The target is the retinoblastoma-associated protein N-terminal domain-containing protein from an unclassified Rotaria, possibly just one domain of it.

Target sequence: MSNNNDENESIEMLYSKLCLDLNMDVETKLDAWRSYEHIRKHYVLEGDQLHWLAVSLYISCRKCLYITTTTTTNDNNPISISRLLKSSNNLELIVFFDKLHKWEDMANLPDSIRSKIDQVEHAFNISSIIFEKYTKNIY

Starting minibinder: MDKEEFNDRLEIMEYQYEKAKEIEKMVEKIPKEDREKIKELVKEMKKYMKLFKKAAKKGNVDEAEKYYEEFQRLWNEAIKVVMKINERKKQ

This is the structural model for those sequences.
């Protein structure tokens, strides 16, 4: 019983630091936290909880890309996957996309969002596979 | 190009640029000609990523697409240099 409360308090502090490091707006920060809490009530989220919050935050950022009526900033800096991974305990790219796909199913995200994420993942995987294949022999 | 596509392309470019910088670091011990070629390609990738951001901010889709394509060409050239280095090391 107390471990869940202690975990949530520690995770909330880590999440707030993540959002501060990424300069996230309050609306996106809250939406991602609420989504995380909702998913956690219905599913067992294994592993580093900050990684799951990073996934939730990414989804909230994508949803907010088209909402201009509630933001006051003209130069919103949309979250980049590379910055997100570095700020989330050096989350590895392959682990991020694995958790992201599980999140898509758990949250029953629309096909339009899933399709866009697949396109982004494909582009990242091509570049990552090429890099790993050809750089391991340089050194 | 809408905001979502712009952001997705920028994410890919940022990832590729960071990987190109890692390649630059890895090639410190190879012949100067290949090392200098990688350094030049990384410099040019950064230039076109900045130009892409400016064009997208102004809503100039045609310019943004041209700069994205140039960036992708530079990435492919960097990979080709690495492939040549690997071929020489097999000998």
């Amino acid at each position: 019983m107390s471990n869940n409360n202690d975990e949530n308090e520690s995770i909330e502090m880590l999440y707030s630091k993540l959002c501060l490091d990424l300069n996230m707006d309050v609306e996106t920060k809250l939406d991602a936290w609420r989504s995380y809490e909702h998913i956690r009530k219905h599913y067992v989220l294994e592993g580093d909880q900050l990684h799951w919050l990073a996934v939730s935050l990414y989804i909230s950022c994508r949803k907010c890309l088209y909402i201009t009526t509630t933001t006051t900033t003209n130069d919103n800096n949309p979250i980049s996957i590379s910055r997100l991974l570095k700020s989330s305990n050096n989350l590895e790219l392959i682990v991020f996309f694995d958790k992201l796909h599980k999140w898509e199913d758990m949250a029953n995200l629309p096909d339009s969002i899933r399709s866009k994420i697949d396109q982004v993942e494909h582009a990242f995987n091509i570049s990552s596979i090429i890099f790993e294949k050809y750089t391991k022999n340089i050194y | 190009m809408d905001k979502e596509e712009f952001n997705d392309r920028l994410e890919i470019m940022e990832y590729q640029y960071e990987k190109a910088k890692e390649i630059e670091k890895m090639v410190e011990k190879i012949p100067k000609e290949d090392r200098e070629k990688i350094k030049e390609l990384v410099k040019e990738m950064k230039k076109y990523m900045k130009l892409f951001k400016k064009a997208a901010k102004k809503g100039n889709v045609d310019e943004a697409e041209k700069y994205y394509e140039e960036f992708q060409r530079l990435w492919n050239e960097a990979i080709k240099v690495v492939m040549k280095i690997n071929e020489r090391k097999k000998q």

All structures and outcomes here are computed predictions about the binding interface, not measurements.

Does E11->H give this binder better predicted affinity? E11, in its first helix, rests against the target's S80, I81 and F124 and hydrogen-bonds to the I81 backbone. No, predicted affinity is about equal, and E11 stays. Histidine bonds to the backbone of the target's I79 instead, which may make up for the contacts it gives up.

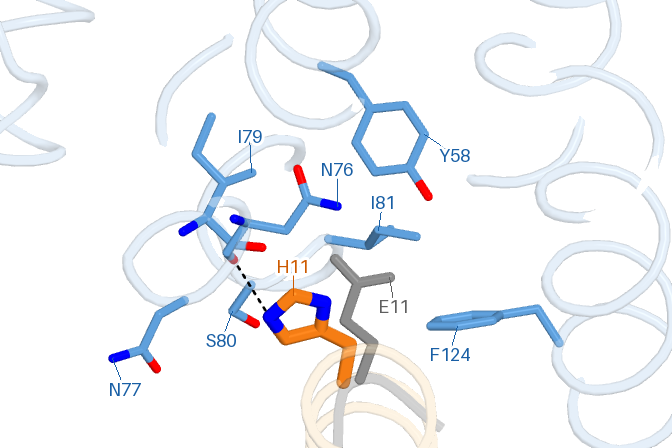
E11->H near the target's I79, S80, I81 and F124, with the old side chain gray, the new one orange and target residues blue. Each close-up shows one of several predicted models, with close polar atoms joined by dashes; a bond that most other predictions lack is treated as absent in the text.

If you tried E11->I, removing that same glutamate and its backbone bond, what would you anticipate? A predicted decline, with no reliable placement on the target. Unlike glutamate and histidine, isoleucine has no side-chain group for hydrogen bonding, which this spot may need.

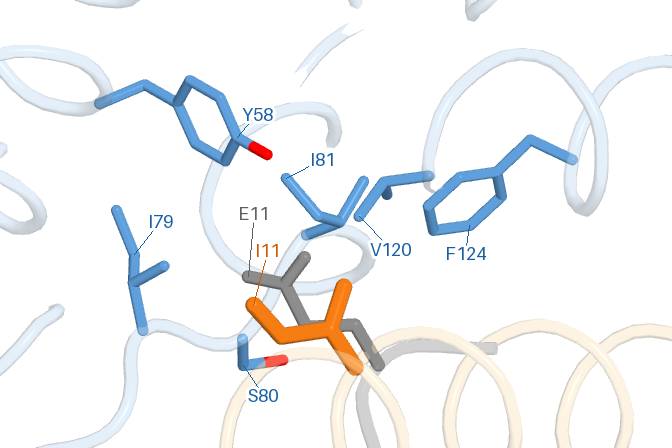
E11->I near the target's S80, I81 and F124.

Rank K3->V/Y15->A against the best design so far: which is predicted to bind more strongly? In the first helix, K3 only grazes the target's L65, while Y15 lies against L93, F124, S127 and S128 and hydrogen-bonds to S128. The best design so far wins by a wide margin, and the candidate finds no dependable pose. Losing the ring from a largely hydrophobic patch is the likelier cause, though neither replacement is tested alone.

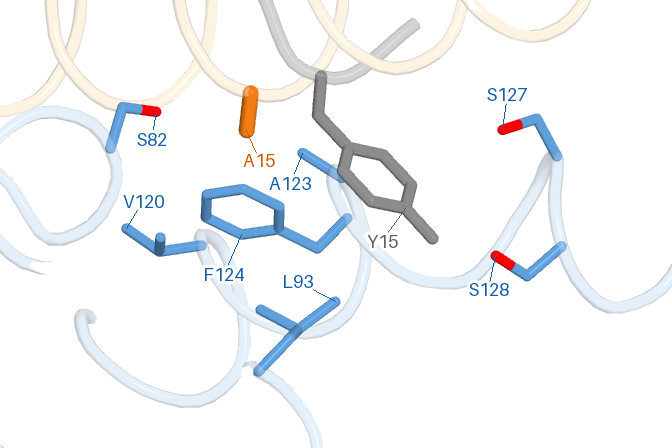
Y15->A near the target's L93, F124, S127 and S128.

Which direction does predicted binding move with Y15->F/V27->A? Y15 offers that patch a ring and a hydroxyl, and V27, farther along the helix, touches the target's I138. It stays flat, and neither replacement is kept. F15 retains the ring's contacts without the hydrogen bond, while A27 loses touch with the target. The ring seems to matter more than the hydroxyl.

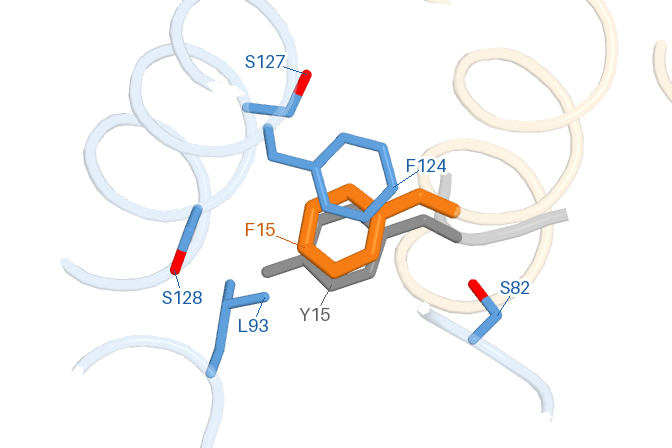
Y15->F near the target's L93, F124, S127 and S128.

Does V27->Y/N86->V sacrifice predicted binding strength? V27 touches the target's I138, and N86, in the binder's third helix, hydrogen-bonds to the backbone of the target's Y134. Yes, predicted strength is sacrificed. Y27 finds no steady partner, and V86 touches the target's Y134 and N137 but cannot make the bond. Either loss could contribute.

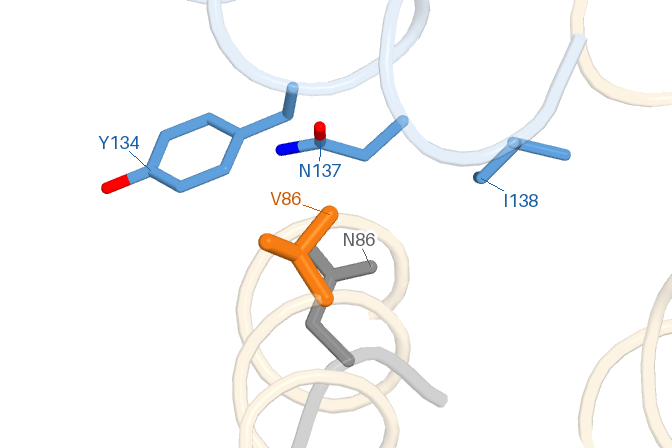
N86->V near the target's Y134, N137 and I138.

If we introduced N86->R/K89->W, should we expect the binder to improve? Both third-helix residues hydrogen-bond to the target's backbone, N86 at Y134 and K89 at N137 and I138. No, expect a decline. The model cannot place this candidate with confidence, perhaps because two bulky side chains fit poorly against that stretch of backbone.

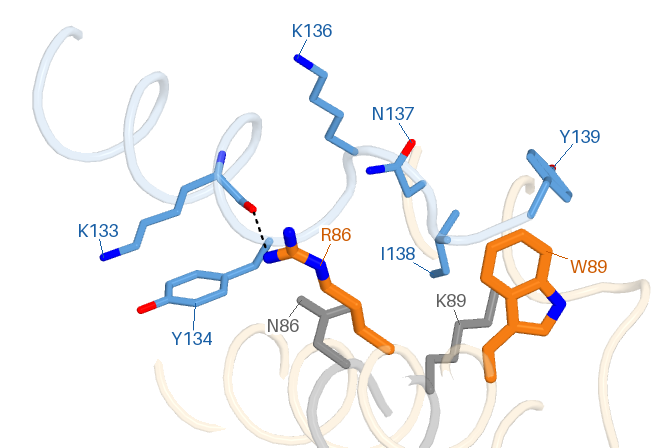
N86->R/K89->W near the target's Y134, N137 and I138.

Does E22->K give better predicted affinity than the best design so far has? E22, in the first helix, leans on the target's F131. Yes, predicted affinity is far better, and K22 is carried forward. Lysine still leans on F131, while the binder's E4 and E18 gain salt bridges to the target's K116 and K86. A positive charge may suit the aromatic ring better, but the local contacts do not explain so large a gain.

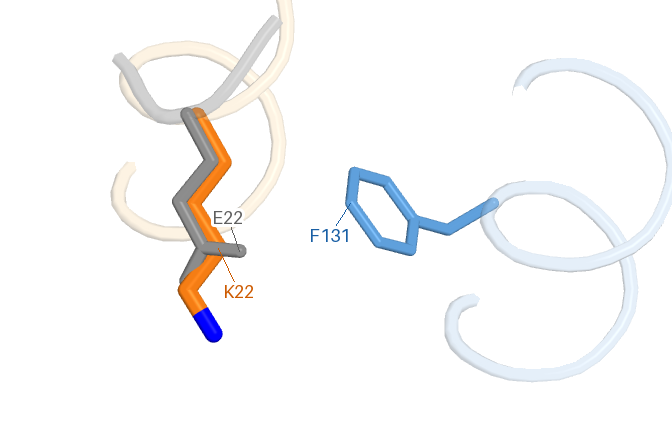
E22->K beside the target's F131.

If you tried Y15->W/N86->S, what would you anticipate? Y15 sits against the target's L93, F124 and S127 and bonds to S128, while N86 now touches Y134 and bonds to N137, including its backbone. A predicted decline. W15 reaches the target's L85 and adds a bond to the F124 backbone, but S86 hardly meets the target. Serine's short reach may cost more than the larger ring offers.

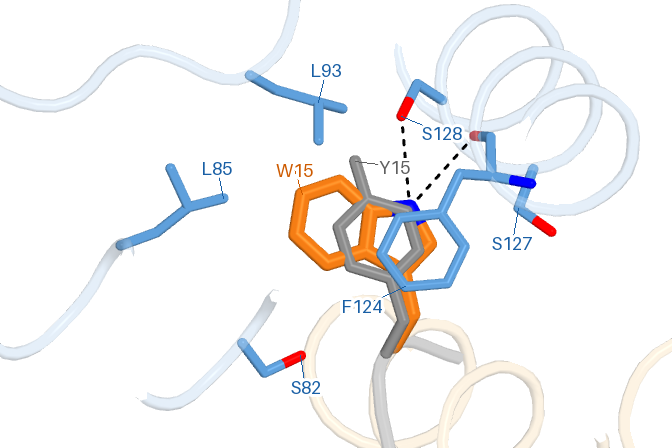
Y15->W near the target's L85, L93, F124 and S128.

Rank D2->N against the best design so far: which is predicted to bind more strongly? D2, in a loop at the start of the binder, just brushes the target's K116. The best design so far appears stronger. N2 makes no lasting contact, so the negative charge may help by attracting that lysine even from a distance.

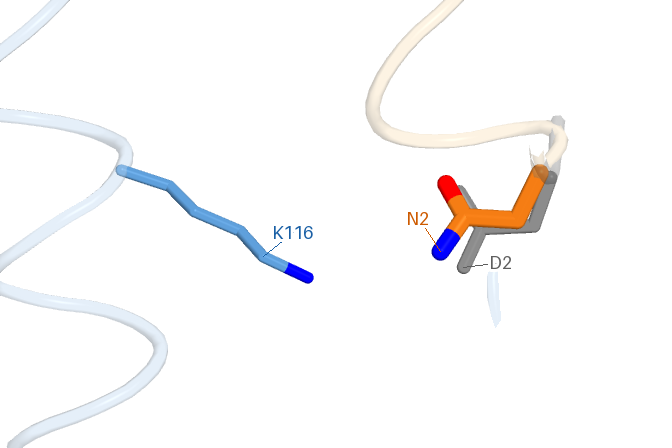
D2->N beside the target's K116.

Which direction does predicted binding move with K90->Q? K90, at the end of the third helix, only skims the target's N137. Downward. Q90 skims it too, but the binder's N86 and K89 lose contacts with N137, including N86's backbone bond. The effect therefore looks indirect.

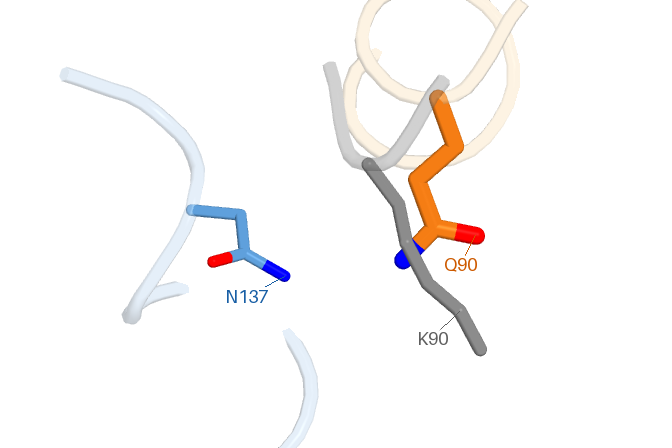
K90->Q beside the target's N137.

Does Y15->W/M26->K sacrifice predicted binding strength? Y15 covers the target's L93 and F124, and M26, in the first helix, nestles against F131, T135 and I138. Yes, predicted strength falls. W15 again spreads to the target's L85, but K26 loses I138, and the binder's N86 lets go of N137. A charged tip may suit the greasy I138 poorly, though tryptophan could share the blame.

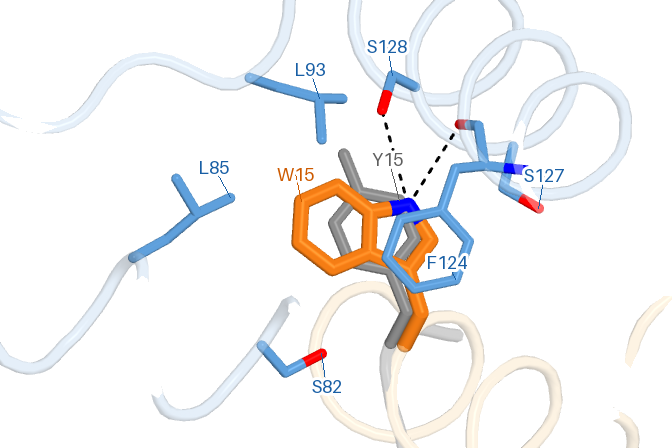
Y15->W near the target's S82, L85, L93 and F124.

If we introduced D8->N/W75->F, should we expect the binder to improve? D8, in the first helix, forms a salt bridge with the target's R62 and touches V120; W75, in the third, rests on S127. No, expect a large decline. N8 hydrogen-bonds to the target's R62 and the K116 backbone, and F75 still touches S127. The smaller ring may support the interface less well, but these contacts leave the size of the drop unexplained.

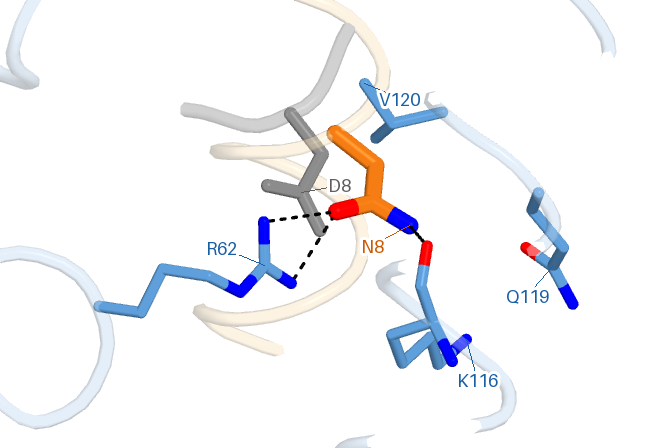
D8->N near the target's R62, K116 and V120.

Does E4->D/K19->R give better predicted affinity than the best design so far has? In the first helix, E4 forms salt bridges with the target's R62 and K116, and K19 lies on F131. No, predicted affinity is far poorer, and no trustworthy pose emerges. Both charges are preserved, so reach or shape probably matters: aspartate may be too short, or arginine too broad.

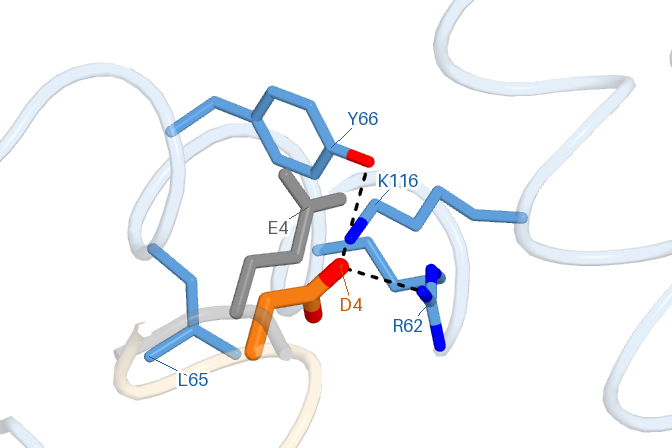
E4->D near the target's R62, L65, Y66 and K116.

If you tried D8->N/K89->M, what would you anticipate? D8 pairs with the target's R62, and K89 now touches only N137. A predicted improvement, and both replacements are carried forward. N8 again bonds to the target's R62 and the K116 backbone, while M89 covers I138 as well as N137, a plausible fit for a hydrophobic side chain. Neither can take sole credit, but the result suggests that W75->F was the problem in the earlier pair.

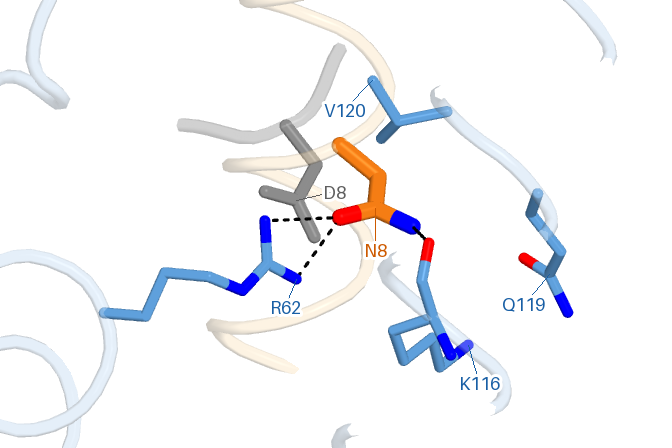
D8->N near the target's R62, K116, Q119 and V120.

Rank Y15->R against the best design so far: which is predicted to bind more strongly? Y15 lies on the target's L93, F124 and S127. The best design so far looks much stronger, and the candidate's position on the target is uncertain. Arginine probably brings a charge to a patch that prefers an uncharged ring.

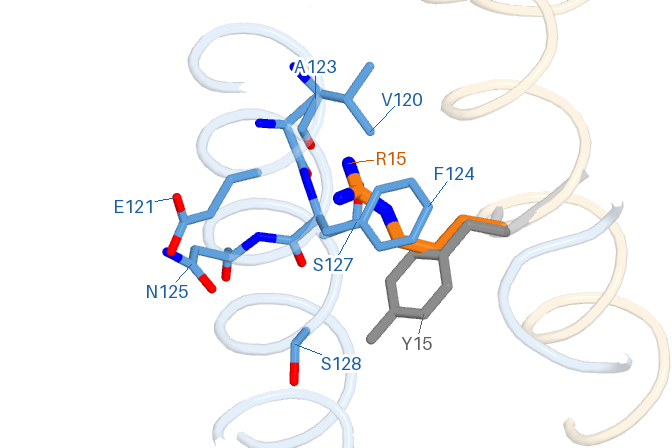
Y15->R, laid onto the earlier design's pose, near the target's F124, S127 and S128.

Which direction does predicted binding move with I12->A? I12, in the first helix, presses on the target's A123. Sharply downward. A12 touches both A123 and F124, but the binder shifts, and its E5 and N8 lose their links to the target's K116. Isoleucine's bulk may hold the helix at the right spacing.

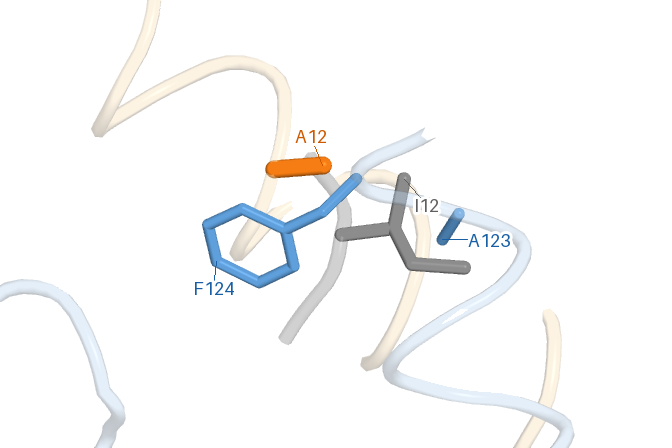
I12->A beside the target's A123 and F124.

Does K19->R/N86->H sacrifice predicted binding strength? K19 lies on the target's F131, while N86 touches Y134, T135, N137 and I138 and bonds to the N137 backbone. Yes, predicted strength falls steeply. R19 keeps F131, but H86 retains only Y134. That loss is a likely cause, although arginine has now appeared at position 19 in two much poorer candidates.

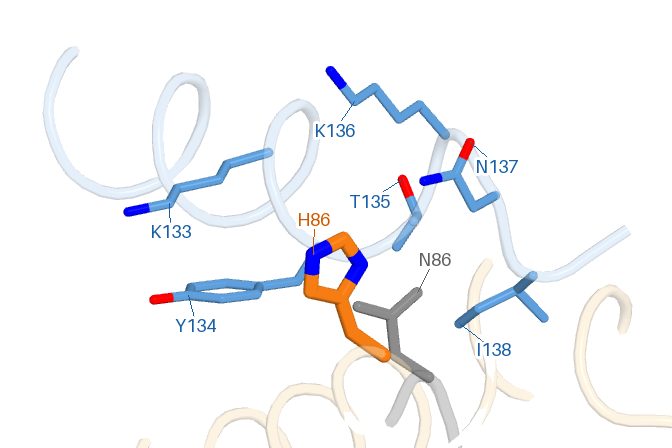
N86->H near the target's Y134, T135, N137 and I138.

If we introduced Y15->W/N86->S into the best design so far, should we expect it to improve? Y15 rests on the target's L93, F124 and S127, and N86 has the broad set of contacts just described. No, expect a large decline. W15 adds the target's S82 and L85 and bonds to S128, but S86 keeps only a hydrogen bond to N137. The drop may be steeper this time because N86 has more contacts to lose.

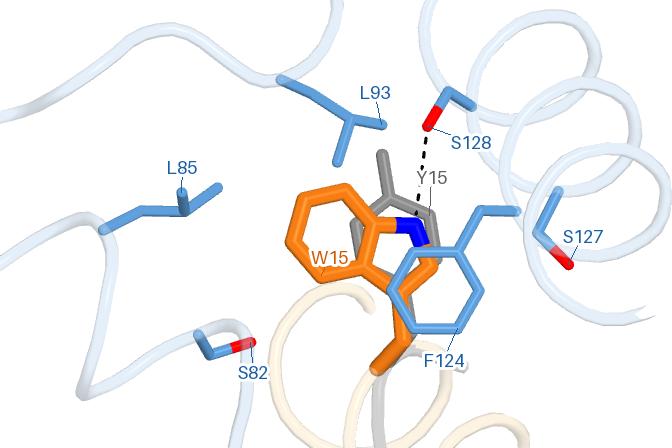
Y15->W near the target's S82, L85, L93, F124 and S128.

The best design overall carries D8->N/E22->K/K89->M. It is predicted to bind far better than the start, with a confidently modelled interface.

Final minibinder: MDKEEFNNRLEIMEYQYEKAKKIEKMVEKIPKEDREKIKELVKEMKKYMKLFKKAAKKGNVDEAEKYYEEFQRLWNEAIKVVMKINERMKQ

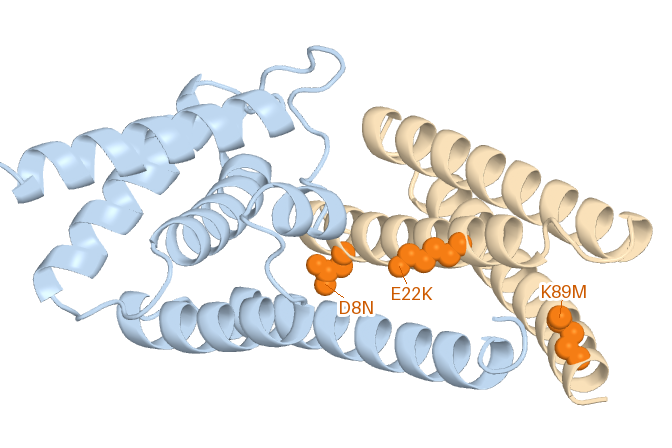
The whole final complex, with the target pale blue, the binder pale orange and side chains that differ from the start as orange spheres.

The predictions favor a binder whose first helix begins with acidic residues: D2, E4 and E5 near the target's R62 and K116, followed by N8 bonding to both. Position 11 appears to need a hydrogen-bonding side chain, and in the best design its glutamate engages the target's Y58 and R62. Position 12 wants bulk against the target's A123, and position 15 a tyrosine or phenylalanine ring on L93 and F124.

Around the target's F131, the predictions favor lysine at binder position 22, the largest gain, together with K19 and M26. In the third helix they favor W75 on the target's S127, and N86 and M89 against the stretch from Y134 to I138, with K90 left in place.

The clearest things to avoid are isoleucine at 11, alanine at 12, arginine at 15, and removing the charge at 2 or 90. Every candidate that replaces N86, or puts tryptophan or alanine at 15 or arginine at 19, also scores worse, though always alongside another replacement.